Substitutions in a minibinder against a DUF1493 family protein

The target is a DUF1493 family protein from Gammaproteobacteria.

Target sequence: MKPMLPTDDDTNIFFDKVVFLLQDNFGYSEVMASNLVHEYYEFFRDAESCDSINVPVQDDDFFFHESARGMALRIYYYLVLKADPDPHAFMKWRASLWRSKN

Starting binder sequence: MLSFREEKLQEVKNIKAALLELKDDMNPLVYKESMIELDLIEEDLLSVPAEPSEKVQDSLKERIKIYTMVAYVDKKRKEKQ

Folding the sequences together gives this model.
Amino acid sequence: MKPMLPTDDDTNIFFDKVVFLLQDNFGYSEVMASNLVHEYYEFFRDAESCDSINVPVQDDDFFFHESARGMALRIYYYLVLKADPDPHAFMKWRASLWRSKN
Amino acid sequence: MLSFREEKLQEVKNIKAALLELKDDMNPLVYKESMIELDLIEEDLLSVPAEPSEKVQDSLKERIKIYTMVAYVDKKRKEKQ
């Protein structure tokens, strides 16, 4: 497994769970899941990158509010599906998953 | 006595009011997405019977609980400042 992100121990544990959930829920290898997490983290913490798609930067405060499952879904939505980056579009997509579990 | 739907609609309104009071002390993306999800939950509550099945009730409760916890966490962080 590649070296973890340049974050504190609690944040590293959180992203380890995200890597596991990408493997468990979507069938990625550990290497591919780790690469997706790394790519996501680098992109969404970069102010210029976020400006390019008109979304706010995702800082440590944002990650503090996110569950590992929620982050795995975000990574899949933005990097694999490459869907509309607008937060409203993401939240509507995520809500459709909750509705399908009825 | 309130139905499940009426009770949960009131809970969602209370959470939205709590988040509005915390808006300036919250990460702006967390606030924006929380408000969007709460609007979507209200839409779903208005599309179900007043007393939906236990499975539907449990799903809606789980979705709402997430934002109860967001409001609680950010309120506690503000109080520590």
């Amino acid at each position: 497994m590649k070296p973890m992100l340049p974050t504190d121990d609690d944040t590293n544990i959180f992203f380890d769970k995200v890597v596991f959930l990408l493997q468990d829920n979507f069938g990625y290898s550990e290497v591919m899941a780790s690469n997706l997490v790394h790519e996501y983290y680098e992109f969404f913490r970069d102010a210029e990158s976020c400006d390019s798609i008109n979304v706010p930067v995702q800082d440590d405060d944002f990650f503090f509010h996110e569950s590992a499952r929620g982050m795995a879904l975000r990574i899949y939505y933005y990097l694999v599906l490459k869907a509309d980056p607008d937060p409203h579009a993401f939240m509507k997509w995520r809500a459709s998953l909750w509705r399908s579990k009825n | 006595m309130l139905s499940f739907r009426e009770e949960k609609l009131q809970e969602v309104k209370n959470i939205k009011a709590a988040l509005l009071e915390l808006k300036d002390d919250m990460n702006p993306l967390v606030y924006k997405e929380s408000m969007i999800e709460l609007d979507l939950i209200e839409e779903d509550l208005l599309s179900v019977p007043a007393e939906p099945s236990e499975k539907v009730q449990d799903s809606l409760k789980e979705r709402i609980k997430i934002y109860t916890m967001v409001a609680y966490v950010d309120k506690k962080r503000k109080e520590k400042q």

Every structure and outcome here is computed rather than measured, so experiments could tell a different story.

1. We begin with E33→Q/V73→I, which is expected to reduce affinity sharply. In the starting binder, E33 on helix 2 forms a salt bridge with target R74 and rests against target M91. Glutamine still touches M91, meets target F62 and hydrogen-bonds to target E66 and R74, but it has no charge. On helix 3, isoleucine meets target F64 just as valine does. Among other shifts, binder L29 and K32 let go of target P87. The missing salt bridge is a plausible cause, though the two substitutions cannot be separated.

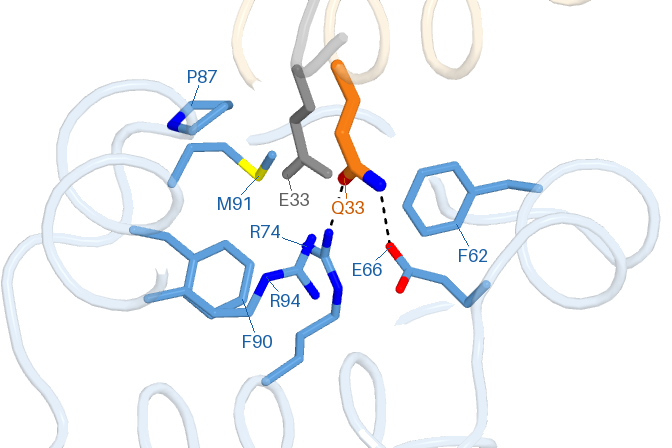
E33→Q, with the old side chain in gray, the new one in orange, and target residues including E66, R74 and M91 in blue. Dashes in these pictures mark polar contacts in a single prediction; the description keeps to bonds found in a majority of the models.

2. The variant E33→I/E62→F is strongly disfavored by the calculation. It cannot be placed reliably on the target, so we can only ask what it gives up. Isoleucine cannot pair with target R74, and phenylalanine replaces a helix 3 glutamate that lies against target W98. Either change could contribute.

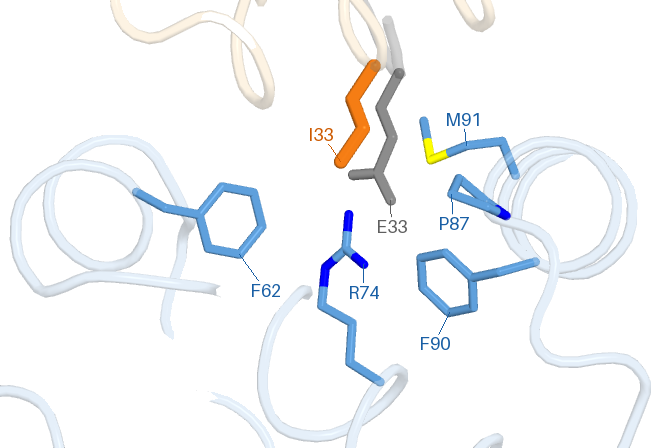
E33→I, shown with target F62, R74 and M91.

3. With M26→P/D74→M, predicted affinity falls steeply, and no dependable binding arrangement emerges. Binder M26 sits in a loop and only grazes target D61, while binder D74 on helix 3 hydrogen-bonds to target H65. Methionine removes a negative charge near D61, but also the carboxylate that makes this bond, and proline may constrain the loop.

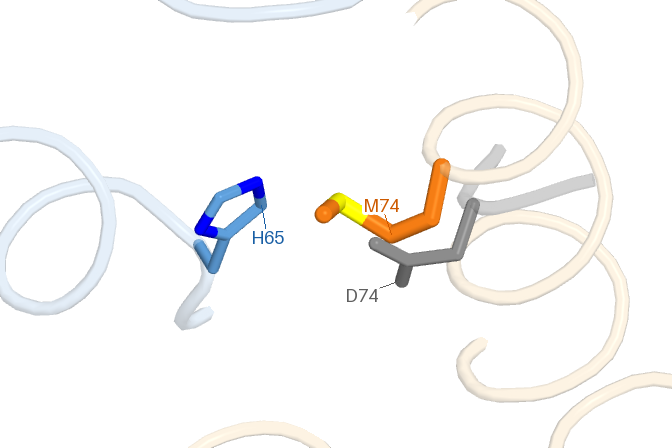
D74→M beside target H65.

4. Next is I36→L alone, which the calculation heavily disfavors. On helix 2, leucine touches the same target residues as isoleucine: P87, H88 and M91. Those contacts do not explain the result. Nearby, however, binder L29 loses target Q58 and P87, and binder N27 loses target F62, so moving the side chain's branch point may alter how the helix seats.

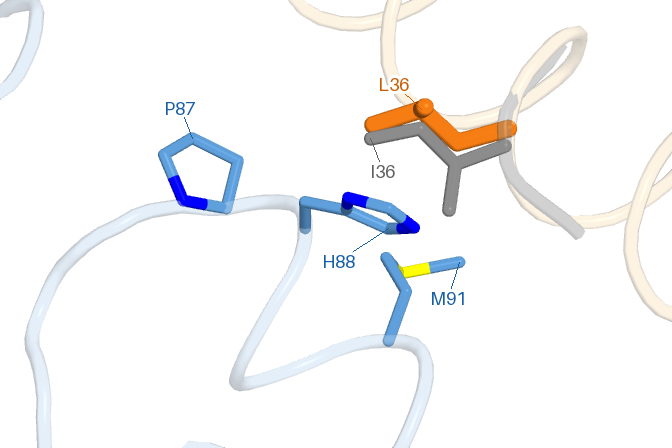
I36→L among target P87, H88 and M91.

5. I66→M/Y67→F, both on helix 3, is expected to reduce affinity greatly. Methionine settles against target W98, which isoleucine only brushes. Phenylalanine, lacking the tyrosine hydroxyl, gives up a hydrogen bond to target R94 and keeps no lasting contact with the target. This suggests that the polar bond is worth more than the added packing, although neither substitution is tested alone.

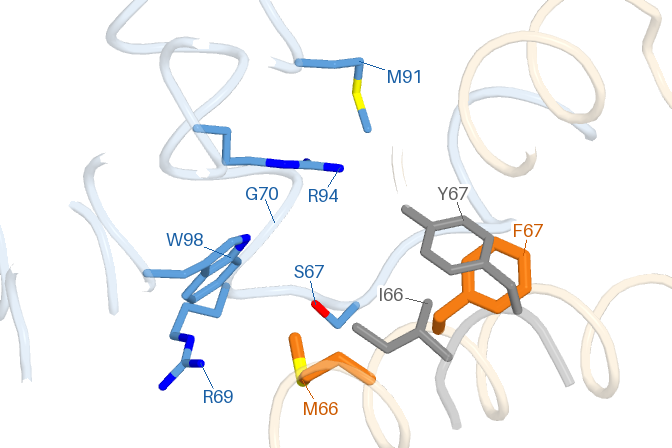
I66→M/Y67→F, with target residues including M91, R94 and W98.

6. V56→I/V70→I is expected to enhance affinity. Each substitution adds one carbon to a branched side chain on helix 3. Binder V56 has no consistent partner, whereas I56 reaches target N102, and I70 preserves the valine's contact with target H65. A little more nonpolar bulk may improve the fit at either site. Both are carried forward into the parent sequence, the best design so far, on which the next variant is built.

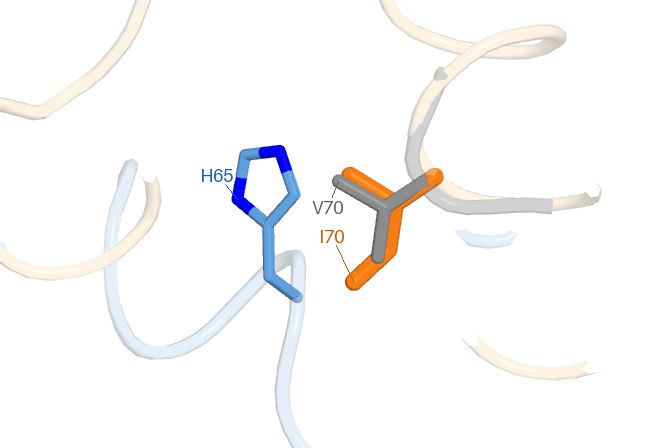
V70→I next to target H65.

7. The calculation strongly disfavors E33→A/D74→T relative to this new parent sequence. There, binder E33 sits near the like charge of target E66 while bridging to target R74. Alanine removes the repulsion and the attraction together, and threonine replaces the aspartate that bonds to target H65. With both polar links altered, the model finds no trustworthy placement.

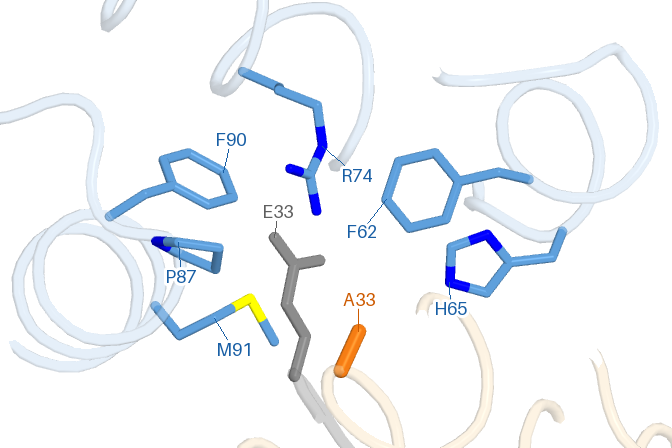
E33→A, with target F62, H65, R74 and M91.

8. E33→W/R63→F brings a large drop in expected affinity. In the parent sequence, R63 on helix 3 lies against target W98, close to the positive charge of target R99. Phenylalanine would relieve that repulsion, but tryptophan puts a bulky, neutral ring where target R74 had an acidic partner. The modelled complex is too uncertain to show what either ring does.

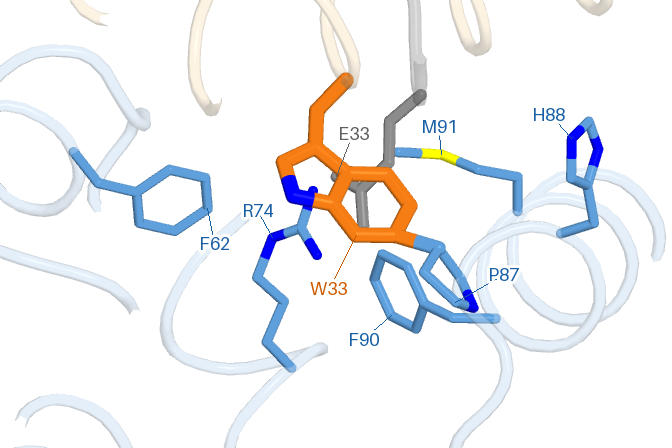
E33→W, with target residues including F62, R74, F90 and M91.

9. I36→H/S59→Q is disfavored by a wide margin in the calculation. Histidine retains the contacts with target H88 and M91, and glutamine on helix 3 retains the serine's hydrogen bond to target N102, so the contacts offer little explanation. Taken with the leucine variant, the result hints that binder position 36 depends on the particular shape of isoleucine.

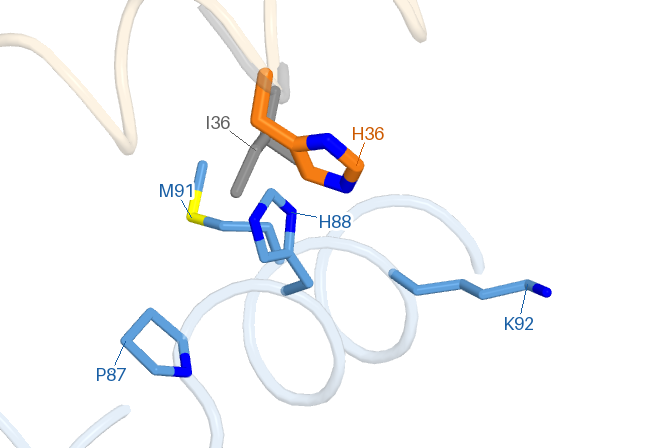
I36→H amid target P87, H88, M91 and K92.

10. Now E33→S comes by itself, and it is expected to reduce affinity severely. Changing this one residue is enough to leave the binder without a well-defined position on the target. Serine is short and neutral, so it presumably can neither replace the salt bridge to target R74 nor cover target M91.

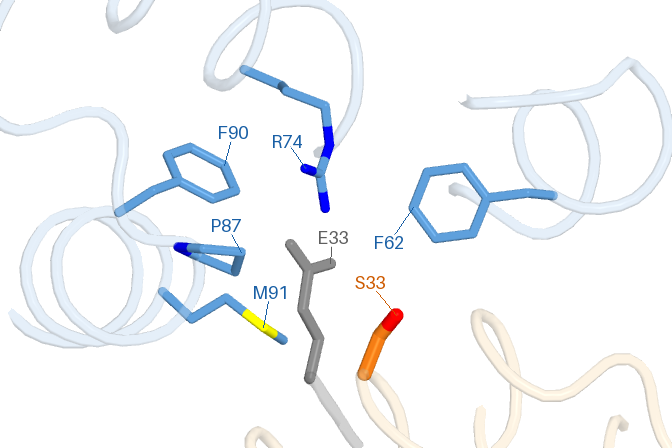
E33→S, shown with target F62, R74 and M91.

11. The combination E33→S/R63→W is also strongly disfavored by the calculation. A tryptophan at binder position 63 could in principle stack on target W98, where the arginine lies. Yet no reliable complex is predicted, so whatever the ring offers does not make up for the missing glutamate.

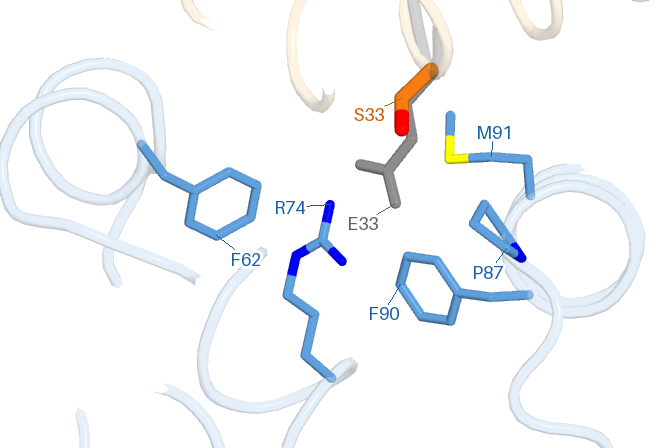
E33→S with target F62, R74 and M91, the variant overlaid on the pose of the parent sequence.

12. For E33→P, the expectation is much weaker affinity, and the binding geometry is again unresolved. Proline removes the charge that pairs with target R74. It also lacks a backbone amide hydrogen and may distort helix 2, though the serine variant suggests that losing the glutamate is damaging enough.

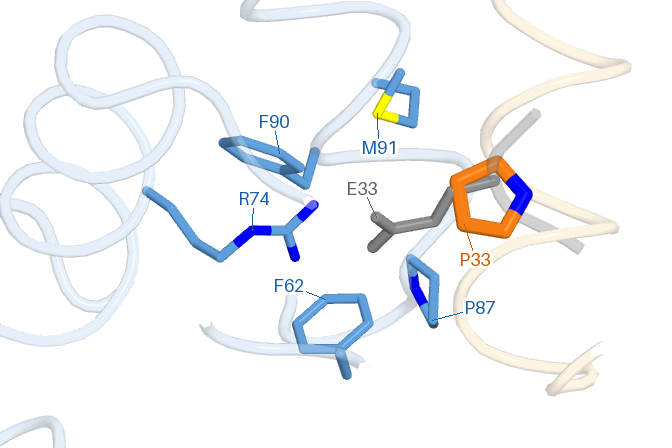
E33→P, with target residues including R74, P87 and M91.

13. D74→P is disfavored by the calculation, though less severely. The binder's aspartate touches target H65 and hydrogen-bonds to it, whereas proline makes no sustained target contact. That lost link, perhaps with some strain in helix 3, is the likely cost.

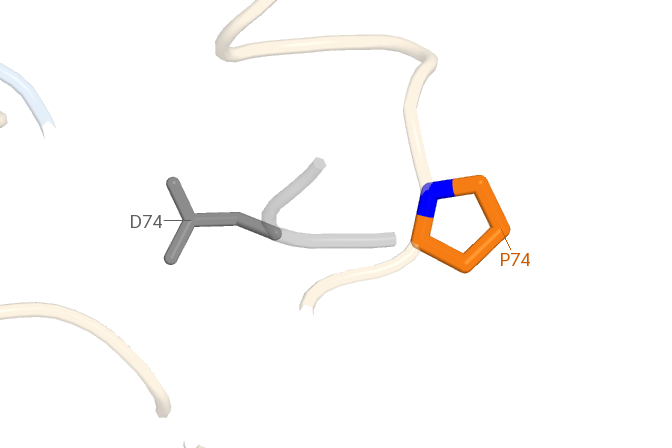
D74→P, with the old binder overlaid on the new pose and no target residue near enough to draw.

14. E33→L/L40→Q is expected to reduce affinity substantially. Leucine lies against target F62 and M91 but has no link to target R74. Further along helix 2, glutamine trades a contact with target K92 for a hydrogen bond to the backbone of M91. Other contacts shift too, with binder L29 leaving target P87. It appears that nonpolar packing cannot stand in for the salt bridge, although L40→Q may share the blame.

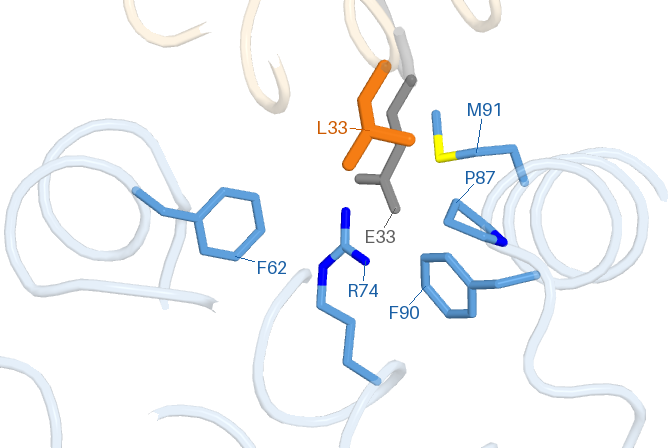
E33→L among target F62, R74, F90 and M91.

15. The calculation favors N27→H. In the loop before helix 2, the binder's asparagine hydrogen-bonds to target D59 and has a backbone hydrogen bond with target D61. Histidine bonds instead to the backbone of target V57, while staying against target F62. Its ring may suit this spot by combining a flat packing surface with a well-placed polar nitrogen. H27 joins I56 and I70 in the parent sequence.

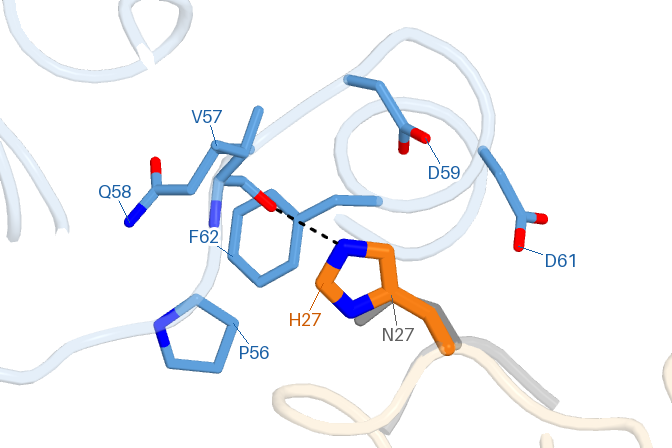
N27→H beside target V57, D59, D61 and F62.

16. On this updated parent sequence, D74→P is once more expected to reduce affinity. The hydrogen bond and packing with target H65 disappear as before, and this time binder V73 also parts from target F64. That would fit a local disturbance of helix 3 by proline.

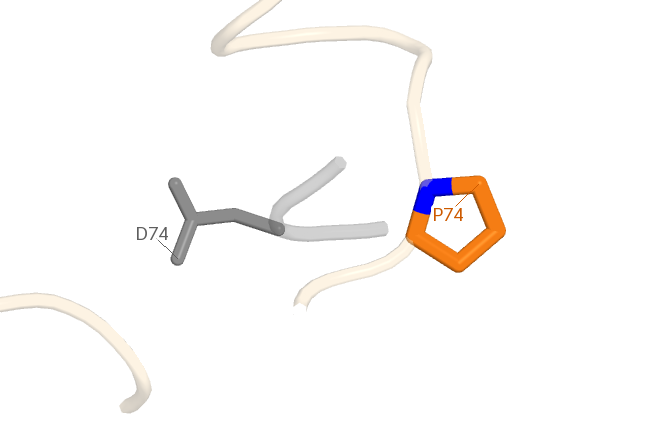
D74→P, with the previous binder superimposed on the new pose and no target residue within drawing range.

17. H27→V lowers the predicted affinity. Valine touches target D61 rather than target F62, and its side chain cannot hydrogen-bond to target V57. Binder L29 also loses touch with target Q58. Since both asparagine and histidine make hydrogen bonds here, this loop position seems to call for a polar group.

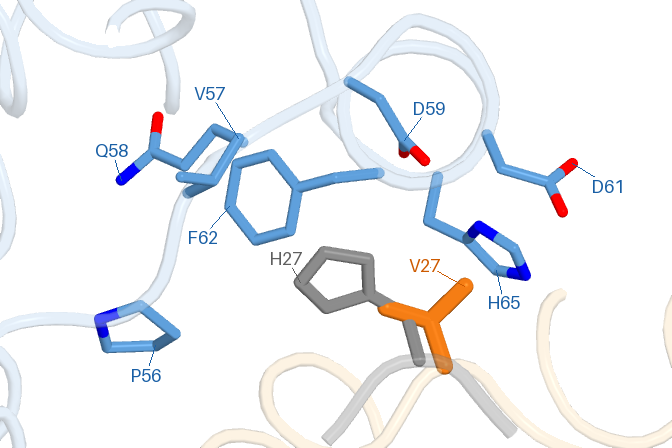
H27→V, with target residues including V57, Q58, D61 and F62.

18. L29→P/D74→N is heavily disfavored by the calculation, which yields no convincing complex. In the parent sequence, L29 near the start of helix 2 nestles among target P56, Q58, F62 and P87, and proline probably cannot fill that space. Asparagine at binder position 74 removes the charge beside target H65. We cannot say how the loss divides between them.

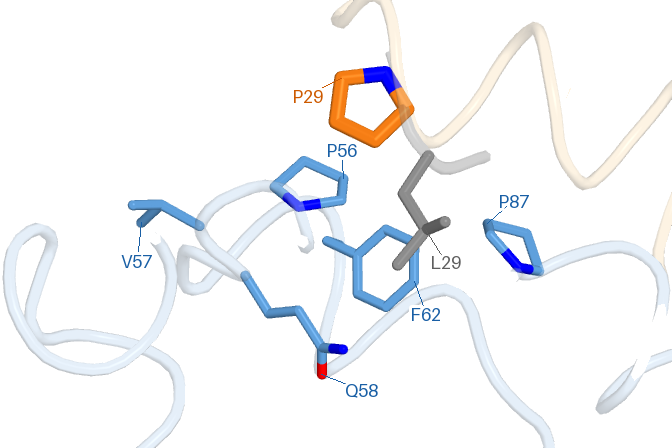
L29→P, shown with target P56, Q58, F62 and P87.

19. D25→N/I66→K is expected to enhance affinity. Binder position 25, in a loop, has no regular target contact before or after. On helix 3, lysine replaces an isoleucine that only skims target W98, and it forms a salt bridge with target E66, despite the nearby positive charge of target R94. Binder D44 and S59 also gain contacts with W98. The new charge pair is an attractive explanation, but N25 may contribute indirectly. Both substitutions are kept.

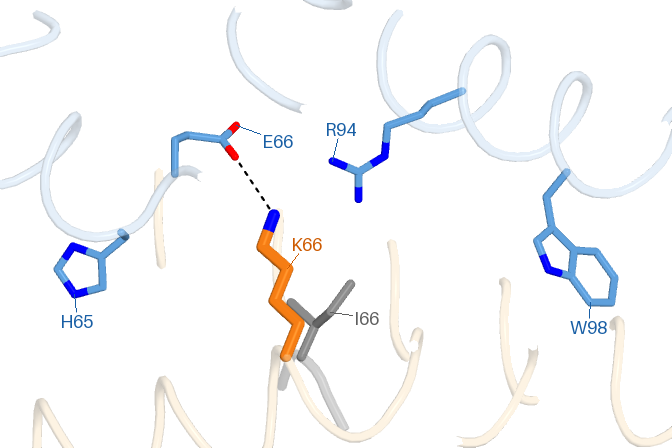
I66→K among target H65, E66, R94 and W98.

The best design overall therefore carries D25→N/N27→H/V56→I/I66→K/V70→I. The calculation favors it greatly over the starting binder, and its interface is predicted with confidence.

Final binder sequence: MLSFREEKLQEVKNIKAALLELKDNMHPLVYKESMIELDLIEEDLLSVPAEPSEKIQDSLKERIKKYTMIAYVDKKRKEKQ

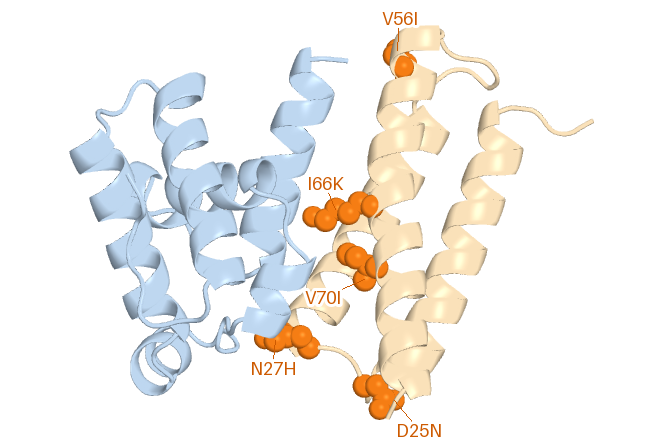
The whole final complex, with the target in pale blue, the binder in pale orange, and side chains that differ from the start as orange spheres.

So what does this target want? On binder helix 2, the predictions favor acidic side chains facing the target's arginines. The clearest case is binder E33 with target R74: every variant that replaces it fares far worse. In the final model, binder E37 also pairs with target R94, and binder E43 and D44 with target R99, though none of these is varied. Between the charges, the predictions favor nonpolar side chains of a specific shape, with binder L29 against target F62 and P87, and binder I36 against target H88 and M91.

In the preceding loop, they favor histidine at binder position 27, reaching the backbone of target V57. On helix 3, the preferred design keeps Y67 and D74 as hydrogen-bond partners for target R94 and H65, places S59, L60 and R63 against target W98, and pairs R77 with target D61. It also has isoleucines at binder positions 56 and 70 and a lysine facing target E66, each supported only as part of a double substitution.

The predictions argue against giving up the binder's charge at position 33, reshaping I36 even to leucine, putting proline into the contacting helices, or exchanging a hydrogen-bonding side chain for a purely nonpolar one.